An antibody against this site on a DUF2187 domain-containing protein from Clostridia faces a mixed chemical problem. Methionine and tyrosine side chains offer surface to bury, but they lie among asparagines and charged residues, which cost energy to strip of water unless given polar partners.

Target: MAREMEFRMERDGLIQAGDHVELKEDTANTMAGIMYYYTIKDAIAMSNNTKKKLHRFDGTVKSIEASESYWTVTVEIEE

Starting antibody Fv: VH: QVQLVQSGAEVKKPGASVKVSCKAFGYTFTDSYMHWVRQAPGQGLEWVGWISFDDGETNYAQKFQGRVTMTRDTSISTAYMELSRLRSDDTAVYYCARLSGHFPFTAIWGQGTMVTVSS VL: DIQMTQSPSSVSASVGDRVTIACRASESVSILFNWYQQRPGKAPQLLIYAGSFLKSGVPSRFSGSGSGTDFTLTINSLQPEDFATYYCQQGDYGMWTFGGGTKLEIK

A model of the two together, with the target as the first chain:
Amino acid sequence: MAREMEFRMERDGLIQAGDHVELKEDTANTMAGIMYYYTIKDAIAMSNNTKKKLHRFDGTVKSIEASESYWTVTVEIEE
Amino acid sequence: QVQLVQSGAEVKKPGASVKVSCKAFGYTFTDSYMHWVRQAPGQGLEWVGWISFDDGETNYAQKFQGRVTMTRDTSISTAYMELSRLRSDDTAVYYCARLSGHFPFTAIWGQGTMVTVSS
Amino acid sequence: DIQMTQSPSSVSASVGDRVTIACRASESVSILFNWYQQRPGKAPQLLIYAGSFLKSGVPSRFSGSGSGTDFTLTINSLQPEDFATYYCQQGDYGMWTFGGGTKLEIK
Repeated sequence: MAREMEFRMERDGLIQAGDHVELKEDTANTMAGIMYYYTIKDAIAMSNNTKKKLHRFDGTVKSIEASESYWTVTVEIEE
Repeated sequence: QVQLVQSGAEVKKPGASVKVSCKAFGYTFTDSYMHWVRQAPGQGLEWVGWISFDDGETNYAQKFQGRVTMTRDTSISTAYMELSRLRSDDTAVYYCARLSGHFPFTAIWGQGTMVTVSS
Repeated sequence: DIQMTQSPSSVSASVGDRVTIACRASESVSILFNWYQQRPGKAPQLLIYAGSFLKSGVPSRFSGSGSGTDFTLTINSLQPEDFATYYCQQGDYGMWTFGGGTKLEIK
């Protein structure tokens, strides 16, 4: 079943919808416990934190939507 | 937009106490922790501790344990830091600061409050 | 407590130079690692978060790298506005520790 994940990208033009991307996992030691962050390597884009660990670290860019000061990248991950 | 505004400068004698306030504006107090950081003249940044706006829970750096008390008044969105038994090496600028724990990460610092301890 | 050792404590450099500032943690820290820039008389300002991400509006001549215990801030092609003091900071479990700072002065 596919999982969609959102990433904040602070610089446009690094990737486009339809691209295949690889993800890097990092941990954060937060007040709420250990959480995971994921980075799109080619786009210098970072997900929000999550307690739900990924088991596959690649996916397809589904959409890129502009906001006031950044771009929201949605990646579809086949788990 | 969140803004942190601190109380004005204080001059104190050794042995006294000082209480610094930090009022939050902008209606987004959903992150419930306020940090306090001090900086002696010409020196680096030193973490004092934090307070939770939600339940008043505190966590103090070991150096300040027993001399610092942090409180808050949620009705006016204000945090307080009180430092007792002041000595000359407590002379510093005291900052309140908030760093969001989720994306997009933001760091919001108050303007600082100079506390001078001199005889 | 996690200790953050920052080096050098000061550096003199010219406009156009490349400067590297190091920060070493006494034990491994998570991605909750930041760099701050502080101009004289001002509060610190977030420069880089999560080790390597530039805060919005920060010029691309700044870069951060590293993980675990060893972190680096690099400034390529220094500009006059970059002469300031820089601090690393870890925030694991809400307990903040700052490096001792690096004062970057004009040569």

All structures and binding outcomes here are computed rather than measured. Binder residues carry H: or L: for the heavy or light chain, target residues have no prefix, and numbering is sequential along each chain.

Initially, CDR-L1 and CDR-L3 lie along the target strand from D26 to N29, CDR-L2 and CDR-H3 meet at M46, and H:Y33 and H:W50 rest on M31. Each candidate is made from the incumbent, the best design so far, and compared with it.

Candidate 1 combines L:F53I with L:Y93L and comes out far ahead in the prediction. In CDR-L2, phenylalanine spans T39, I44, A45 and M46, whereas isoleucine settles on M46 alone, and nearby L:S56 gains contacts with E10 and the S69 backbone. In CDR-L3, leucine keeps tyrosine's packing and backbone hydrogen bond with N29. The smaller isoleucine may let its loop seat better, although neither mutation is tested alone. Both are carried forward.

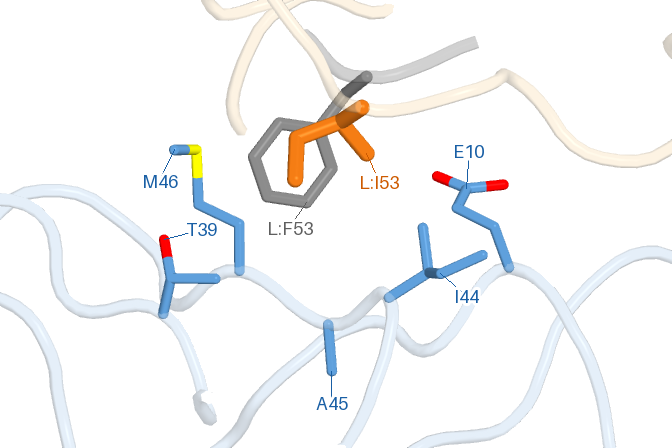
L:F53I is shown with E10, T39, I44, A45 and M46, with the old side chain gray, the new one orange and target residues blue. Only one of the repeated predictions is pictured each time, with dashes for its possible hydrogen bonds; some don't hold up in repeat predictions, and the text doesn't count them.

Candidate 2, with H:H102F, H:P104L, H:F105G and L:S30G, is a poorer predicted binder. In CDR-H3, H:F102 gains contact with N48 and H:L104 preserves proline's contacts, but H:G105 has no ring to cover Y37 and M46. In CDR-L1, glycine forfeits serine's hydrogen bond to the N29 backbone. The glycines plausibly cost both contact and loop rigidity.

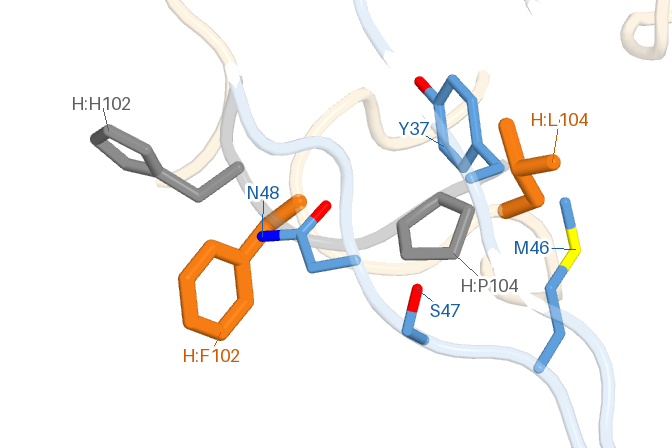
H:P104L and H:H102F are shown with Y37, M46, S47 and N48.

With H:W50L, L:S30Y, L:I53W and L:L54Y in candidate 3, computed binding goes down sharply. The mutations remove the CDR-H2 tryptophan from M31 and enlarge the light-chain residues beside A28, M46 and E10. Crowding is possible, but the complex cannot be modelled reliably enough to locate the cause.

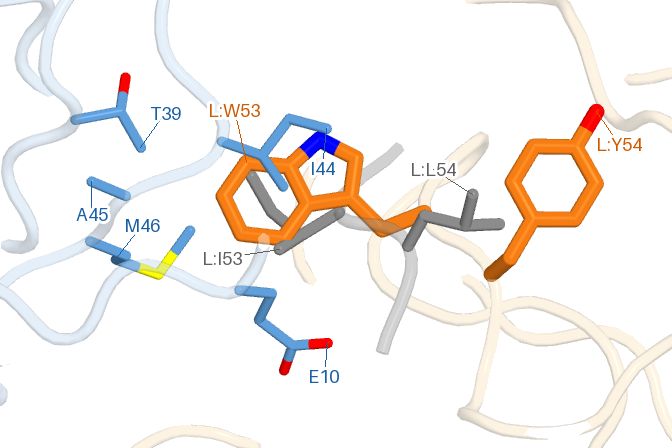
L:I53W and L:L54Y appear with E10, T39, I44, A45 and M46.

Candidate 4 introduces H:Y33N, L:L32F, L:S56A and L:G94L, and greatly underperforms in silico. In the incumbent, H:Y33 covers M31, L:L32 meets A28, L:S56 bonds to E10 and S69, and L:G94 grazes M31. Again no dependable binding geometry emerges, so the fate of these contacts is unknown.

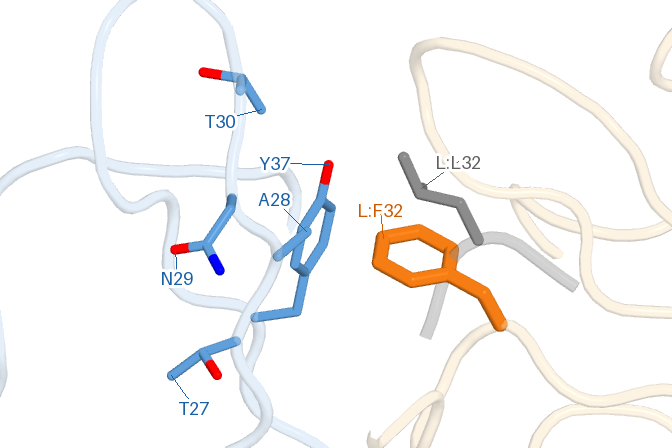
L:L32F is drawn with T27, A28, N29, T30 and Y37.

The pair H:Y33F and L:L54G, candidate 5, is predicted to impair binding. The CDR-H1 ring still lies against M31, and glycine, like leucine, only brushes E10. The contacts do not explain the loss, though glycine might loosen CDR-L2.

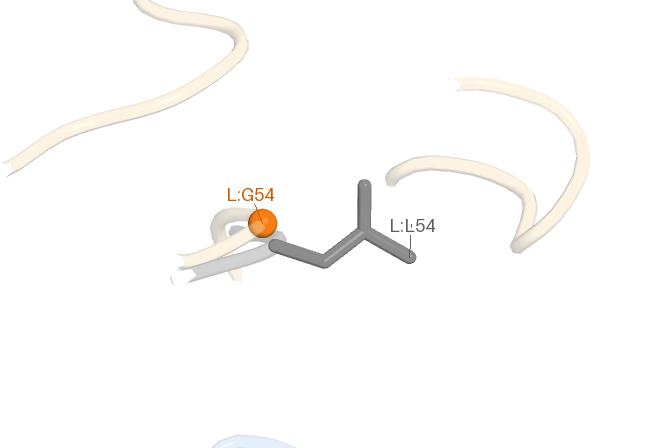
L:L54G is shown with no target residue near enough to draw.

Candidate 6 carries H:H102Q and L:I31R and falls far behind in the prediction. Glutamine gains packing on N48. In CDR-L1, arginine forms a salt bridge with D26, but it approaches the positive K24 and gives up isoleucine's contacts with A28, Y37 and M46, along with a backbone hydrogen bond to T27. L:D92 also loses N29. An ion pair appears to be poor compensation for a well-seated hydrophobic side chain.

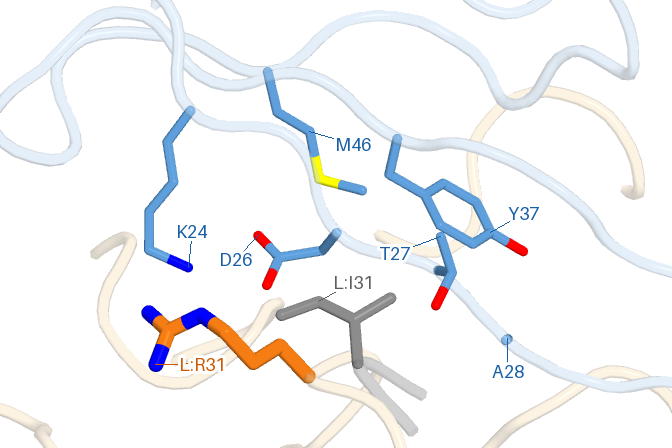
L:I31R appears among K24, D26, T27, A28, Y37 and M46.

Computed binding goes down with H:H102N and L:D92L in candidate 7. Asparagine loses histidine's marginal contacts with N48 and N49, and leucine cannot reproduce aspartate's hydrogen bond to N29. The binder shifts, gaining a salt bridge from H:D31 to R8 while L:L32 leaves A28 and L:A50 leaves M46. The bond to N29 may therefore help hold the light chain in register.

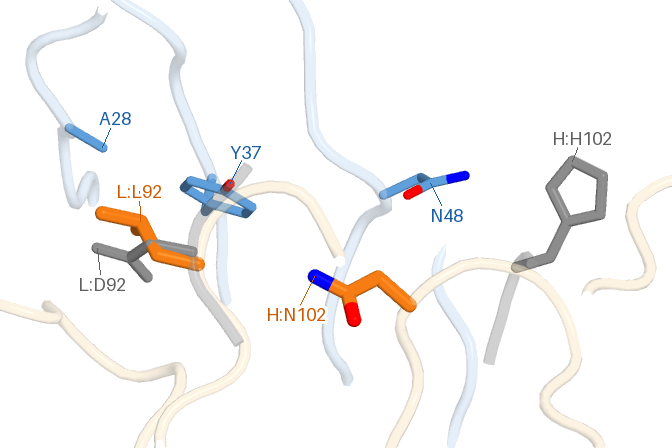
L:D92L and H:H102N are shown with A28, Y37 and N48, with the old binder laid onto the new pose.

Candidate 8, bearing H:Y33D and H:H102S, underperforms in silico. Serine, like histidine, makes only glancing contact with N48, while aspartate abandons tyrosine's packing on M31. Losing an aromatic partner for that methionine seems the likelier cause.

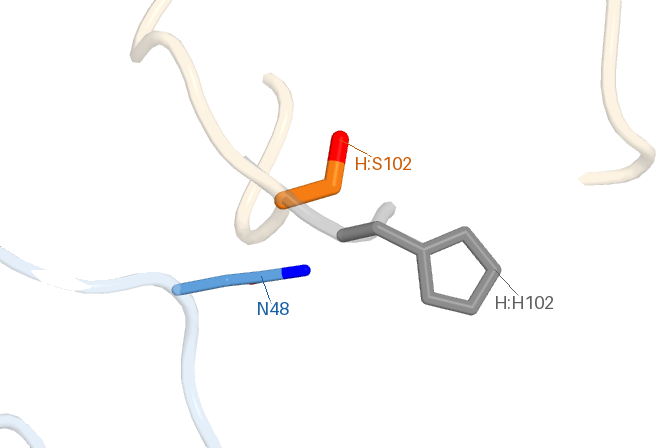
H:H102S is drawn beside N48.

H:H102T and L:D92F make candidate 9 a much poorer predicted binder. Phenylalanine's side chain cannot hydrogen-bond to N29 as aspartate's does, but the binder's placement is too uncertain to show what either mutation does.

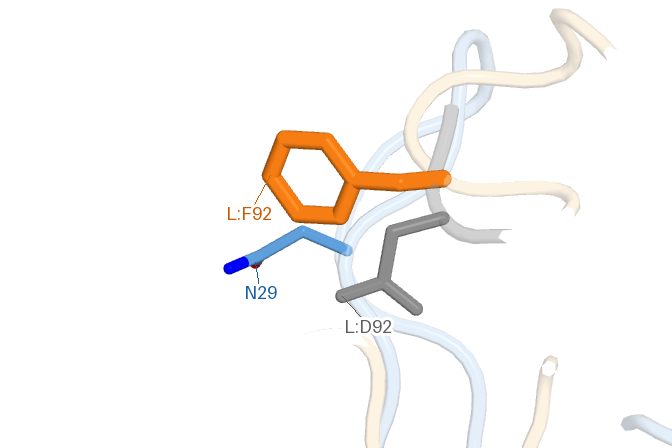
L:D92F is drawn beside N29.

Candidate 10 joins H:S100E to L:L93Y, and computed binding goes up. Where the CDR-H3 serine has no lasting contact, the longer, negative glutamate reaches R8 to form a salt bridge. The restored tyrosine holds N29 much as leucine does. This suggests that the ion pair drives the gain, despite lost hydrogen bonds from H:F103 to N48 and L:S56 to S69, but its effect is not isolated. Both mutations enter the incumbent.

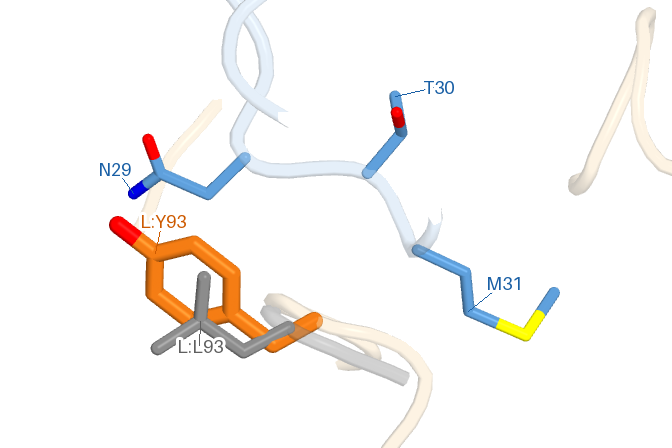
L:L93Y appears with N29, T30 and M31.

Candidate 11 brings H:F103M, L:Y49F, L:I53L and L:D92N, and comes out behind in the prediction. Methionine still meets R8 and M46, and leucine still meets M46. The polar changes look more costly: framework residue L:F49 lacks the hydroxyl that bonds to E10, and neutral L:N92 scarcely reaches N29. L:S30 also moves its hydrogen bond from the backbone of N29 to that of T27.

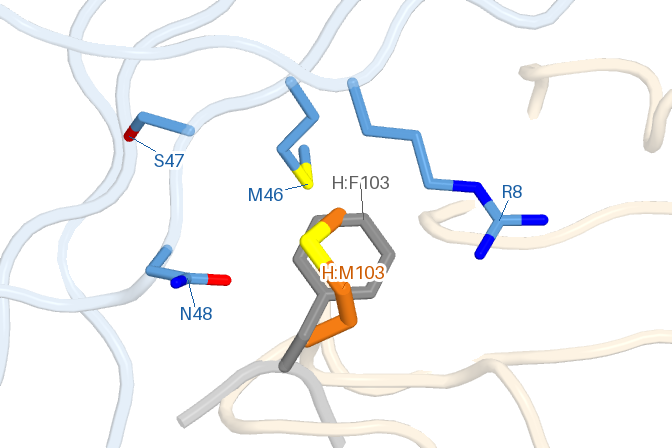
H:F103M is shown with R8, M46, S47 and N48.

In candidate 12, H:H102W and L:S30H are together predicted to impair binding. Tryptophan gains packing against N48, but histidine trades serine's hold on A28 and N29 for contact with T27. The L:D92 bond to N29 and the H:Y33 contact with M31 also disappear, suggesting that added bulk disturbs the fit along this stretch.

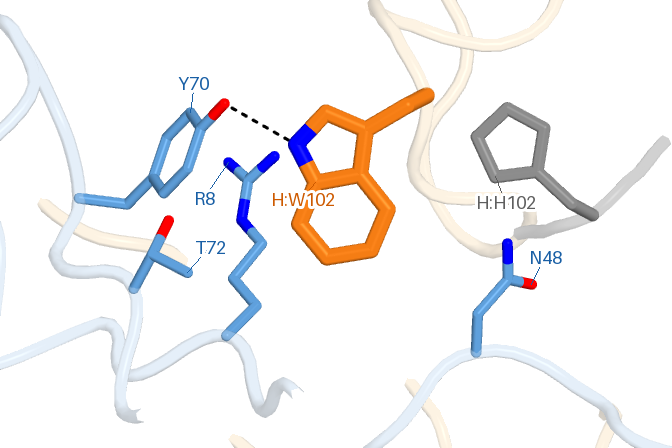
H:H102W is shown with R8, N48, Y70 and T72, with the old binder laid onto the new pose.

Candidate 13, with H:H102S, H:T106L, L:S30T and L:D92E, outperforms the incumbent in silico. H:S102 now nestles against N48 and pairs its backbone with that of N49, and leucine packs against R8, which threonine only skims. L:T30 keeps the hydrogen bond to the N29 backbone while adding contact with T27, and L:E92 preserves the carboxylate's bond to N29. Credit cannot be divided, particularly as H:H102S makes no such backbone bond in candidate 8. All four mutations are retained.

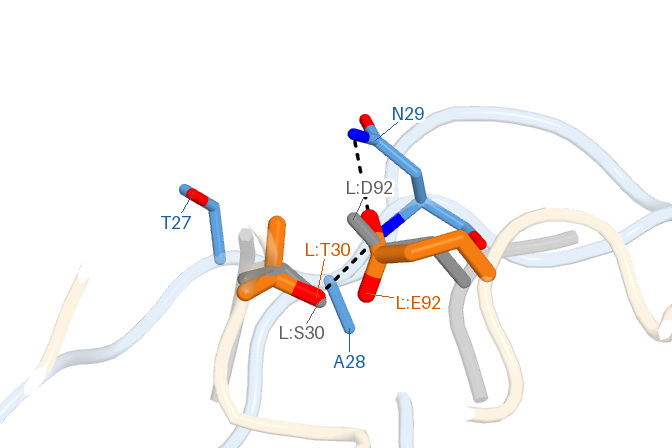
L:S30T and L:D92E appear with T27, A28 and N29.

H:Y33D, H:S102D, L:T30D and L:Y93N put candidate 14 far behind in the prediction. H:D33 lets go of M31, H:D102 loses the bond to N49, and L:D30 gives up threonine's contacts while sitting near the negative D26. L:N93 retains only the backbone bond to N29. Lost packing and charge repulsion probably act together.

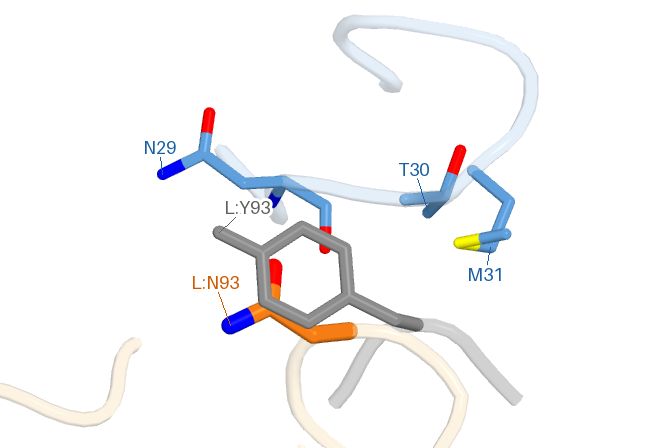
L:Y93N is drawn with N29, T30 and M31.

Candidate 15 combines H:S102P, L:Y49M, L:L54F and L:Y93W, and computed binding drops steeply. Proline, which has no backbone NH, bonds to N48 in place of N49. Methionine loses the hydrogen bond to E10, and tryptophan loses tyrosine's additional bond to N29 while keeping the backbone pairing. New packing by L:F54 on R11 and L:W93 on G33 apparently cannot offset these changes and the approach of positive L:K55 to R8.

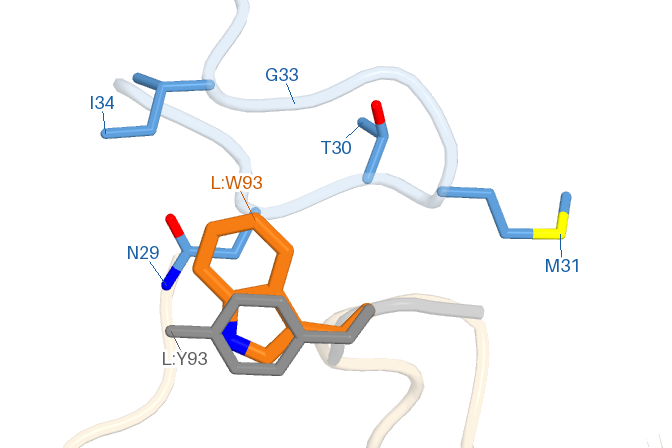
L:Y93W is shown with N29, T30, M31, G33 and I34.

The best design overall is candidate 13, a far better predicted binder than the start. It differs from the start by H:S100E, H:H102S, H:T106L, L:S30T, L:F53I and L:D92E.

Final antibody Fv: VH: QVQLVQSGAEVKKPGASVKVSCKAFGYTFTDSYMHWVRQAPGQGLEWVGWISFDDGETNYAQKFQGRVTMTRDTSISTAYMELSRLRSDDTAVYYCARLEGSFPFLAIWGQGTMVTVSS VL: DIQMTQSPSSVSASVGDRVTIACRASESVTILFNWYQQRPGKAPQLLIYAGSILKSGVPSRFSGSGSGTDFTLTINSLQPEDFATYYCQQGEYGMWTFGGGTKLEIK

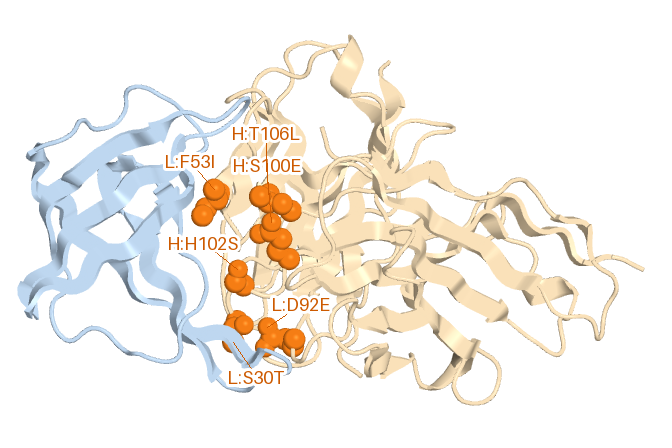
The final complex shows the target in pale blue, the binder in pale orange and side chains that differ from the start as orange spheres.

The predictions favor hydrophobic packing bordered by well-placed polar groups, although each positional preference is inferred from grouped mutations. In the confidently modelled final interface, L:I31, L:A50, L:I53, H:F103, H:P104 and H:F105 together cover Y37 and M46, while aromatic H:Y33 and H:W50 meet M31. Around N29, the favored arrangement is a small hydroxyl residue at L:30, a carboxylate at L:92, and backbone pairing from L:93, where tyrosine and leucine both fit. E10 takes hydrogen bonds from L:Y49 and L:S56, and a small H:S102 fits beside N48 and N49. Near R8, leucine at H:106 and glutamate at H:100 accompany predicted gains, although the salt bridge is not among the final contacts.

The same predictions disfavor charge at L:31, bulk or negative charge at L:30, and loss of the L:92 carboxylate or L:49 hydroxyl. They also argue against stripping aromatic cover from M31, Y37 and M46, or trading an established network of contacts for an isolated new one.